Target, a type III secretion system chaperone from Paraburkholderia: MDTKAIATQIGIVIGLPQLQLDDRGLALVQIDGCPSLHIEADPDGQCLHLYSIIALNLDSVPHEACLMLLKGNAFGGKTGGASLAFDEPAGEIILCARLEDMVIGADALKNYLEHFAAAAKYWITEYETHARTSARAAAPQNAAAFRRDWQLLAGRV

Starting binder, a 66-residue minibinder: PEVIRATAEDGTEVVVPIVSSRLRRQAEGARIRARVERRPDGSTVVTLTFTAEDGTQSTYIFLSRP

The binder's fifth strand pairs with the target backbone at L28, Q30 and D32, while its I61 and L63 rest against target L16. On the binder's first helix, S21 hydrogen-bonds to target E92, and R22 bonds to target E40 and Y51.

Every structure, and every gain, loss or tie in binding, is computed rather than measured. Each design mutates the template, the best binder so far, and its mutations are kept only if it wins.

## Design 1

Can S58L/L63S out-bind the starting template?

Prediction: No, it falls short. Both mutations lie on the binder's fifth strand. S63 keeps the backbone pairing but no longer reaches target L16, while L58 only grazes the target. A small polar serine may suit this nonpolar patch poorly.

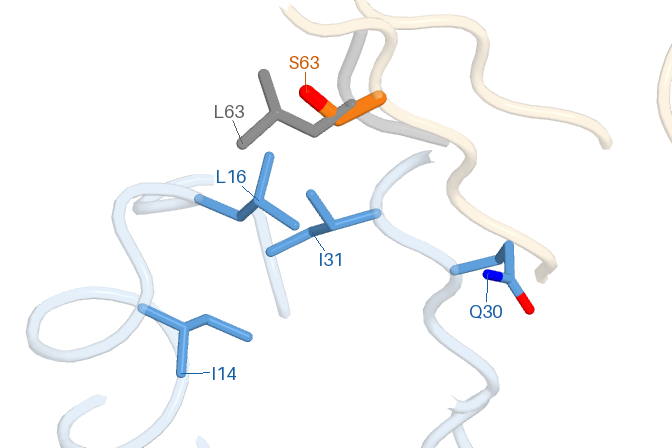
L63S near target I14, L16, Q30 and I31, with the old side chain gray, the new one orange and the target's residues blue. Each close-up shows one of several predicted models, with close polar atoms joined by dashes; the description keeps to bonds found in a majority of the models.

## Design 2

Is P17N/S21D likely to strengthen binding?

Prediction: No, it probably weakens it greatly. No reliable pose emerges. Binder P17 has no steady contact in the template, but S21 hydrogen-bonds to target E92, so aspartate there may set two negative charges against each other.

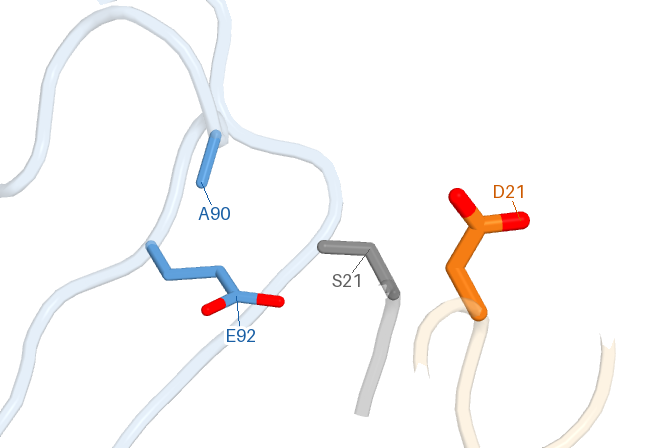
S21D beside target A90 and E92.

## Design 3

Does A52S/R65E make the binder bind better?

Prediction: No, binding stays about the same. Binder position 52 brushes target R24 either way, and E65 gives up only faint contacts with target I31 and D32. Binder L63 also leaves target L16, so that loss alone may not explain design 1.

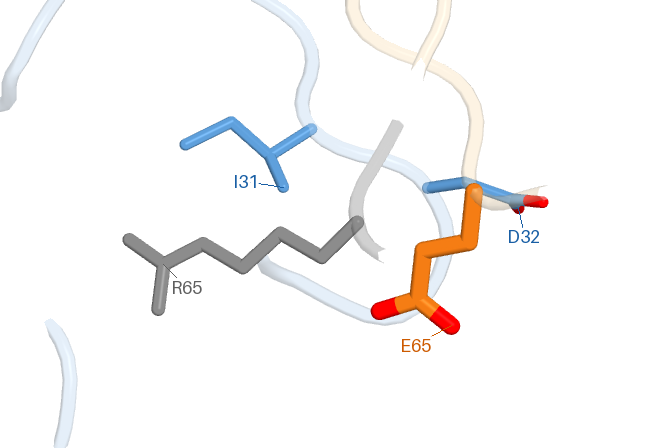
R65E near target I31 and D32.

## Design 4

Can Q26D/R65Y beat the template?

Prediction: Yes, it can, and it becomes the new template. On the binder's first helix, Q26 merely skims the target, whereas D26 forms a salt bridge with target R24. Y65 makes no steady contact, so the charge pair is the likelier cause.

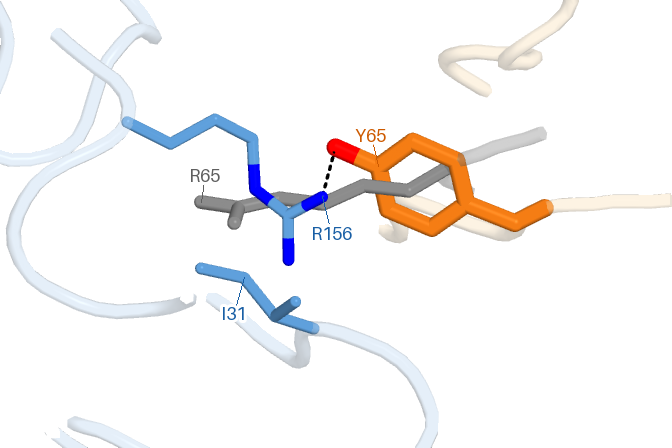
R65Y near target I31 and R156.

## Design 5

Is R24A/L63I likely to strengthen binding?

Prediction: No, it probably weakens it. Binder R24 hydrogen-bonds to target N57, which alanine's side chain cannot do. I63 keeps the strand pairing and touches target L16 and I31, though binder I61 loses target L19. Either loss could contribute.

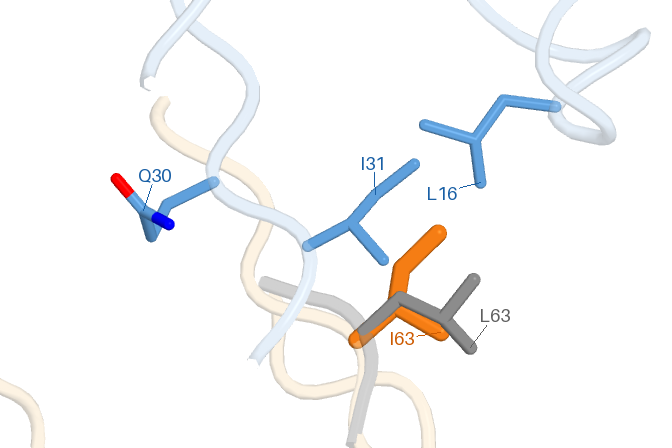
L63I among target L16, Q30 and I31.

## Design 6

Does E53D/Y60F improve binding?

Prediction: Yes, binding goes up, and both mutations join the template. Binder loop position 53 has no steady contact either way. F60 lies against target Q30 as well as L28, and binder L23 and F62 gain packing. Without its hydroxyl, the ring may settle better on the target strand.

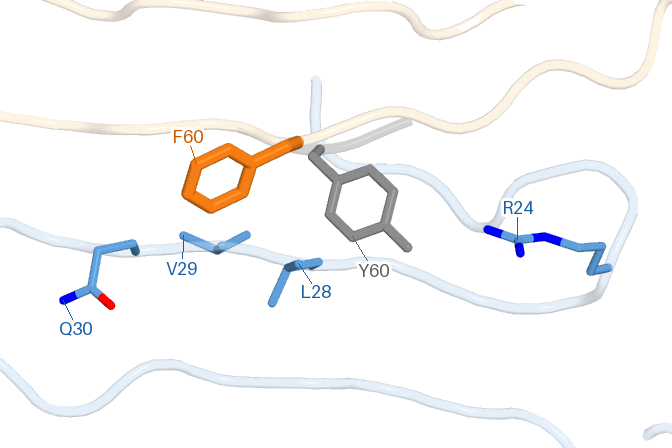
Y60F beside target R24, L28, V29 and Q30.

## Design 7

Can E2Q/F60Y out-bind the template?

Prediction: No, it falls short. Restoring tyrosine undoes the ring's contact with target Q30 and the packing gained by binder L23 and F62. Q2 loses only a faint touch on target N57. Together with design 6, this suggests a preference for phenylalanine.

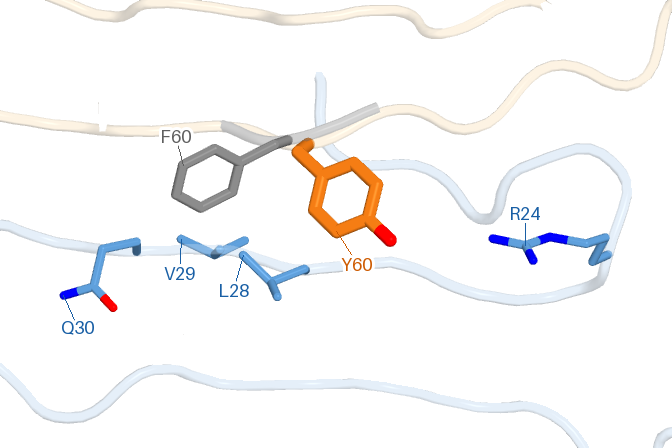
F60Y beside target R24, L28, V29 and Q30.

## Design 8

Is E9D/Q57R likely to strengthen binding?

Prediction: No, it is probably neutral. Binder loop position 9 stays out of contact. Q57 grazes target D22, and R57 adds a graze of D23, but it forms no salt bridge with either.

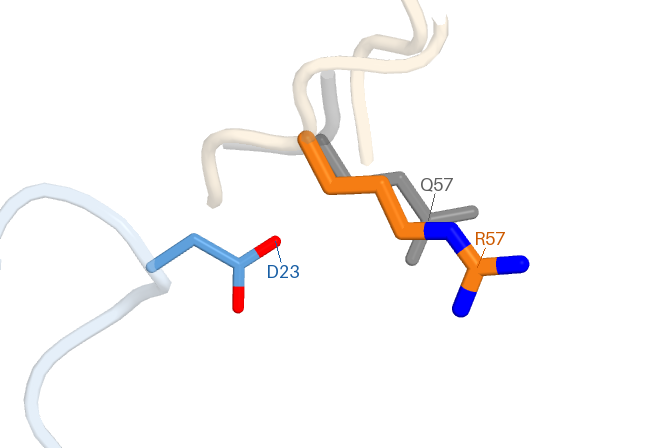
Q57R near target D23.

## Design 9

Does V45I/F62V make the binder bind better?

Prediction: No, binding stays about the same. On the binder's fourth strand, I45 meets target L16 just as valine does. V62 gives up most of the ring's contact with target Q30 and D32, apparently at little cost in this template.

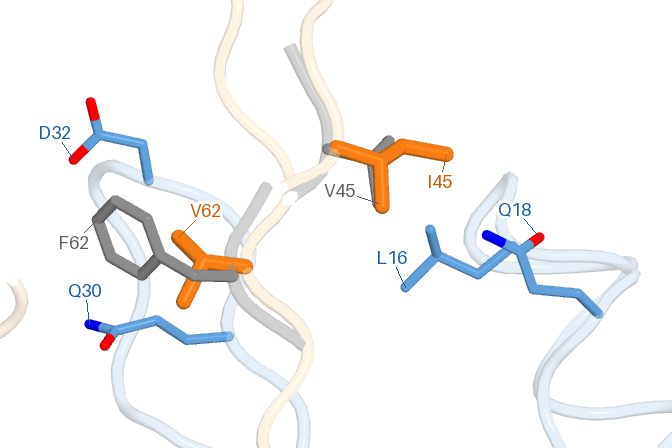
V45I and F62V near target L16, Q18, Q30 and D32.

## Design 10

Can L48V/Y65R beat the template?

Prediction: Yes, by a wide margin, and it becomes the template. Binder L48 has no steady contact, but V48 packs against target W150. R65 hydrogen-bonds to the backbone of target I14, where Y65 only brushes I31.

A new stretch of interface also appears: binder T12 meets target L152, and binder E13 pairs with the backbone of target L153. The smaller valine may make room for W150 and let this segment dock along the binder's second strand. The starting binder has R65 without these contacts, which points to L48V, though it is never tested alone.

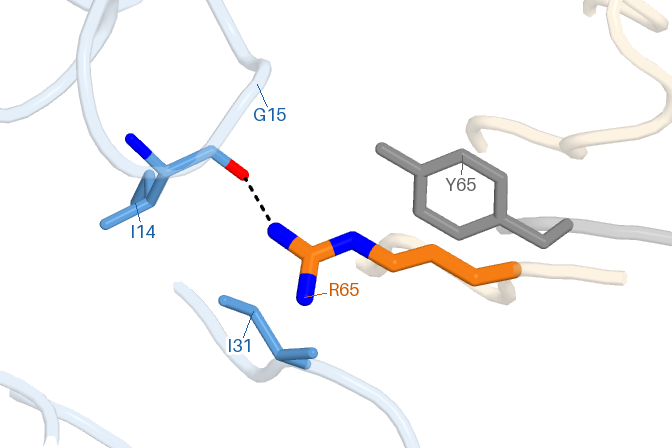
Y65R near target I14, G15 and I31.

## Design 11

Is V15A/F60H likely to strengthen binding?

Prediction: No, it probably weakens it greatly. Binder V15 pairs with target Q151, and A15 loses that contact. Binder F60 now touches target L28, V29, Q30 and W150, of which H60 keeps only L28. Alanine's lower strand preference and histidine's polarity could each loosen the docked segment.

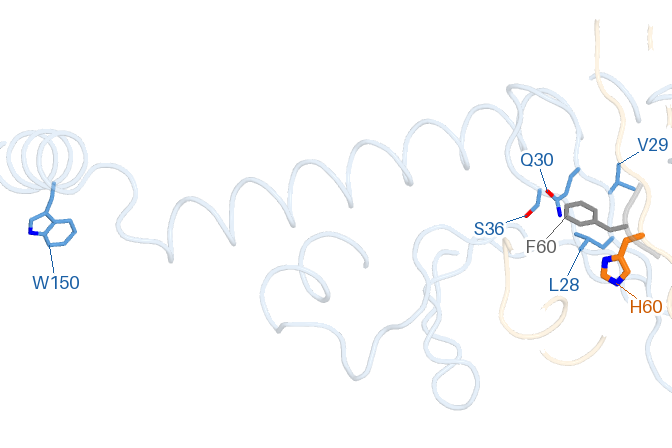
F60H among target L28, V29, Q30, S36 and W150.

## Design 12

Does I18L/V48A improve binding?

Prediction: No, it binds far worse. A48 loses target W150, and the contacts with target L152 and L153 made by binder T12 and E13 go too. L18 loses just a graze of target L56. If leucine at 48 crowds the tryptophan, alanine seems too small to support it.

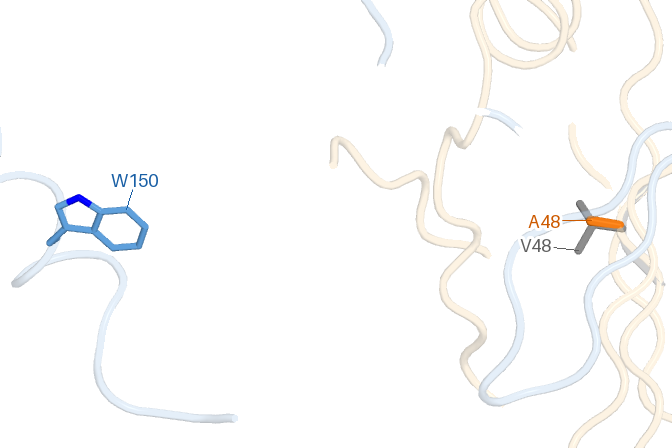
V48A beside target W150.

## Design 13

Can E13G/L23V out-bind the template?

Prediction: No, it falls short. G13 no longer pairs with target L153, and binder V14 lets go of target W150 and L152. Glycine's flexibility may fray the strand. On the binder's helix, the shorter V23 hardly reaches target L28, which leucine contacts well.

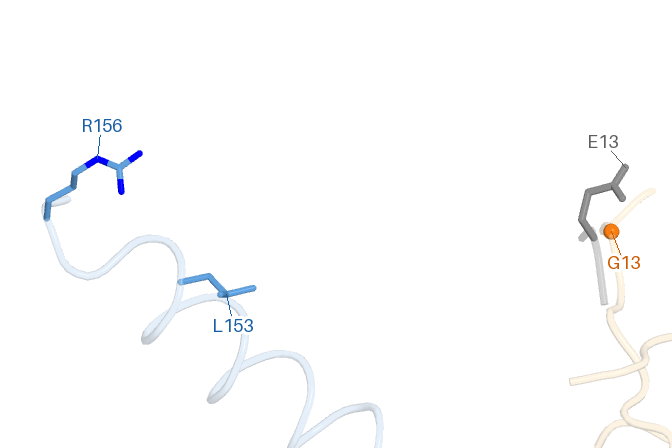
E13G near target L153 and R156.

## Design 14

Is Q57V/I61R likely to strengthen binding?

Prediction: No, it probably weakens it greatly. The binder finds no dependable pose. Its Q57 only skims target D22, but its I61 sits against target L16 and pairs with L28 and Q30. A charge in that nonpolar seam is the likelier problem.

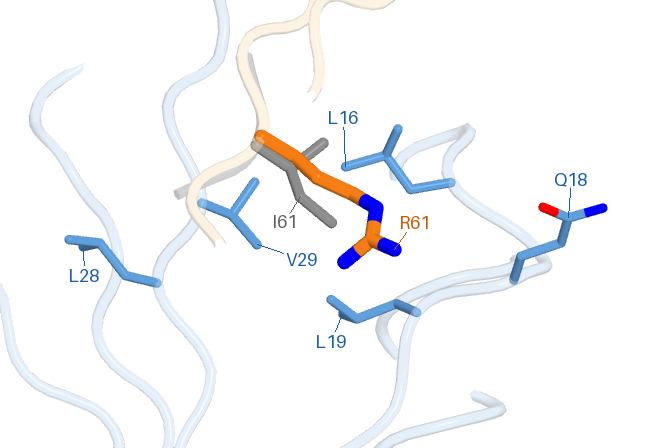
I61R among target L16, Q18, L19, L28 and V29.

## Design 15

Does F62I/S64G make the binder bind better?

Prediction: No, it binds worse. Binder position 64 brushes target D32 either way. I62 loses the ring's packing against target Q30, D32 and W150, and the pairing with target L153 disappears. Unlike in design 9, F62 now touches W150, which may explain why shrinking it seems costly here, although glycine could also weaken the strand.

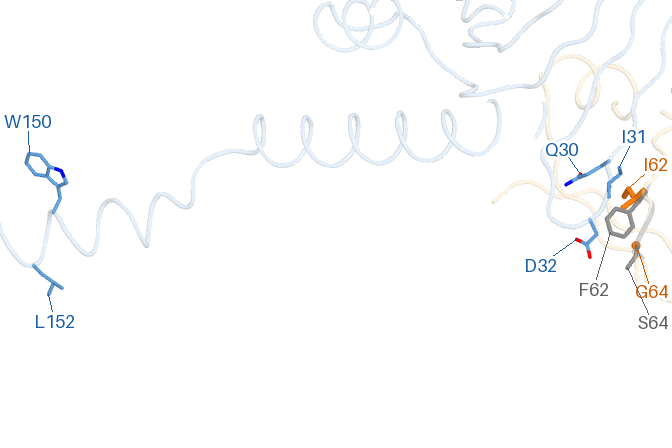
F62I and S64G near target Q30, I31, D32, W150 and L152.

## Design 16

Can E13D/V14N beat the template?

Prediction: No, it falls far short. D13 loses target L153, N14 loses target W150 and L152, and binder V15 unpairs from target Q151. Aspartate and asparagine are both poor strand formers, and N14 also removes nonpolar surface, so either could release the segment.

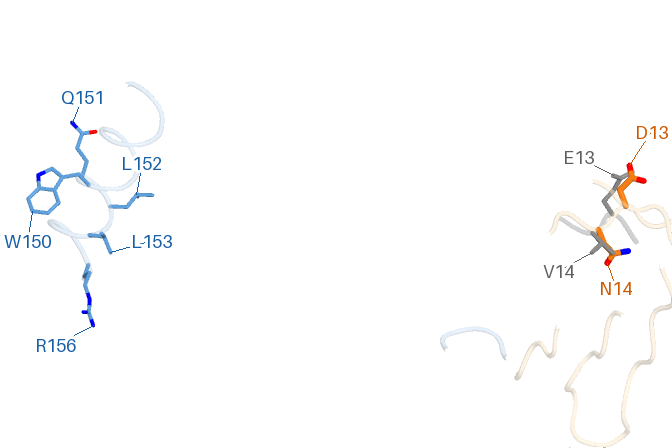
E13D and V14N near target W150, Q151, L152, L153 and R156.

## Design 17

Is V16P/D26L likely to strengthen binding?

Prediction: No, it probably weakens it greatly. The pose shifts. P16 loses valine's contact with target W150, and the pairing with target L153 goes, plausibly because proline distorts the binder's second strand. L26 trades the salt bridge with target R24 for packing against target L28.

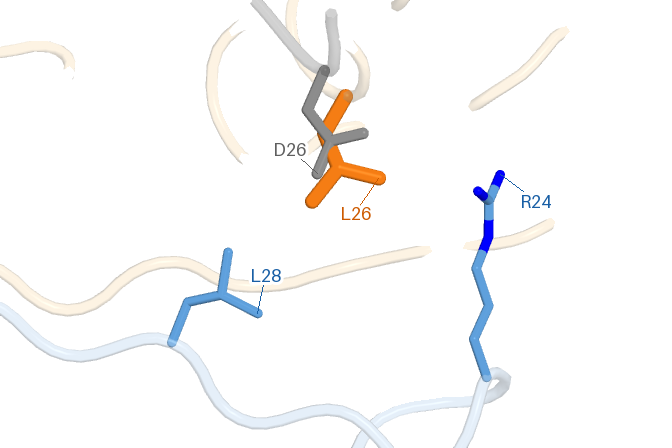
D26L near target R24 and L28.

## What the target wants

The best binder is design 10, which differs from the start by Q26D/L48V/E53D/Y60F. It is predicted to bind far better, with a confidently modelled interface.

Final binder: PEVIRATAEDGTEVVVPIVSSRLRRDAEGARIRARVERRPDGSTVVTVTFTADDGTQSTFIFLSRP

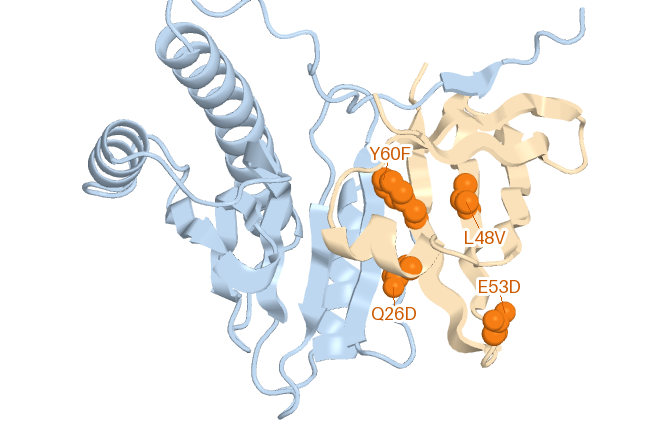
The final complex, with the target pale blue, the binder pale orange and the side chains that differ from the start as orange spheres.

Because mutations come in pairs, the preferences at single positions are inferences. The predictions favor two backbone pairings: binder 61 and 63 with target L28, Q30 and D32, and binder 13 and 15 with target L153 and Q151. Along the first, they favor nonpolar I61, L63 and valine or isoleucine at 45, all facing target L16. Along the second, they favor a nonpolar bed for target W150, made of binder V14, V16, V46, V48, F60 and F62, with valine apparently the best size tried at 48.

On the binder's helix, they favor S21 for target E92, L23 for target L28, R24 for target N57 and an acidic D26 for target R24. Binder R22, never varied, keeps its bonds to target E40 and Y51.

The predictions argue against an acid at binder position 21, a charge at 61, a polar ring at 60, and poor strand formers at 13 through 16.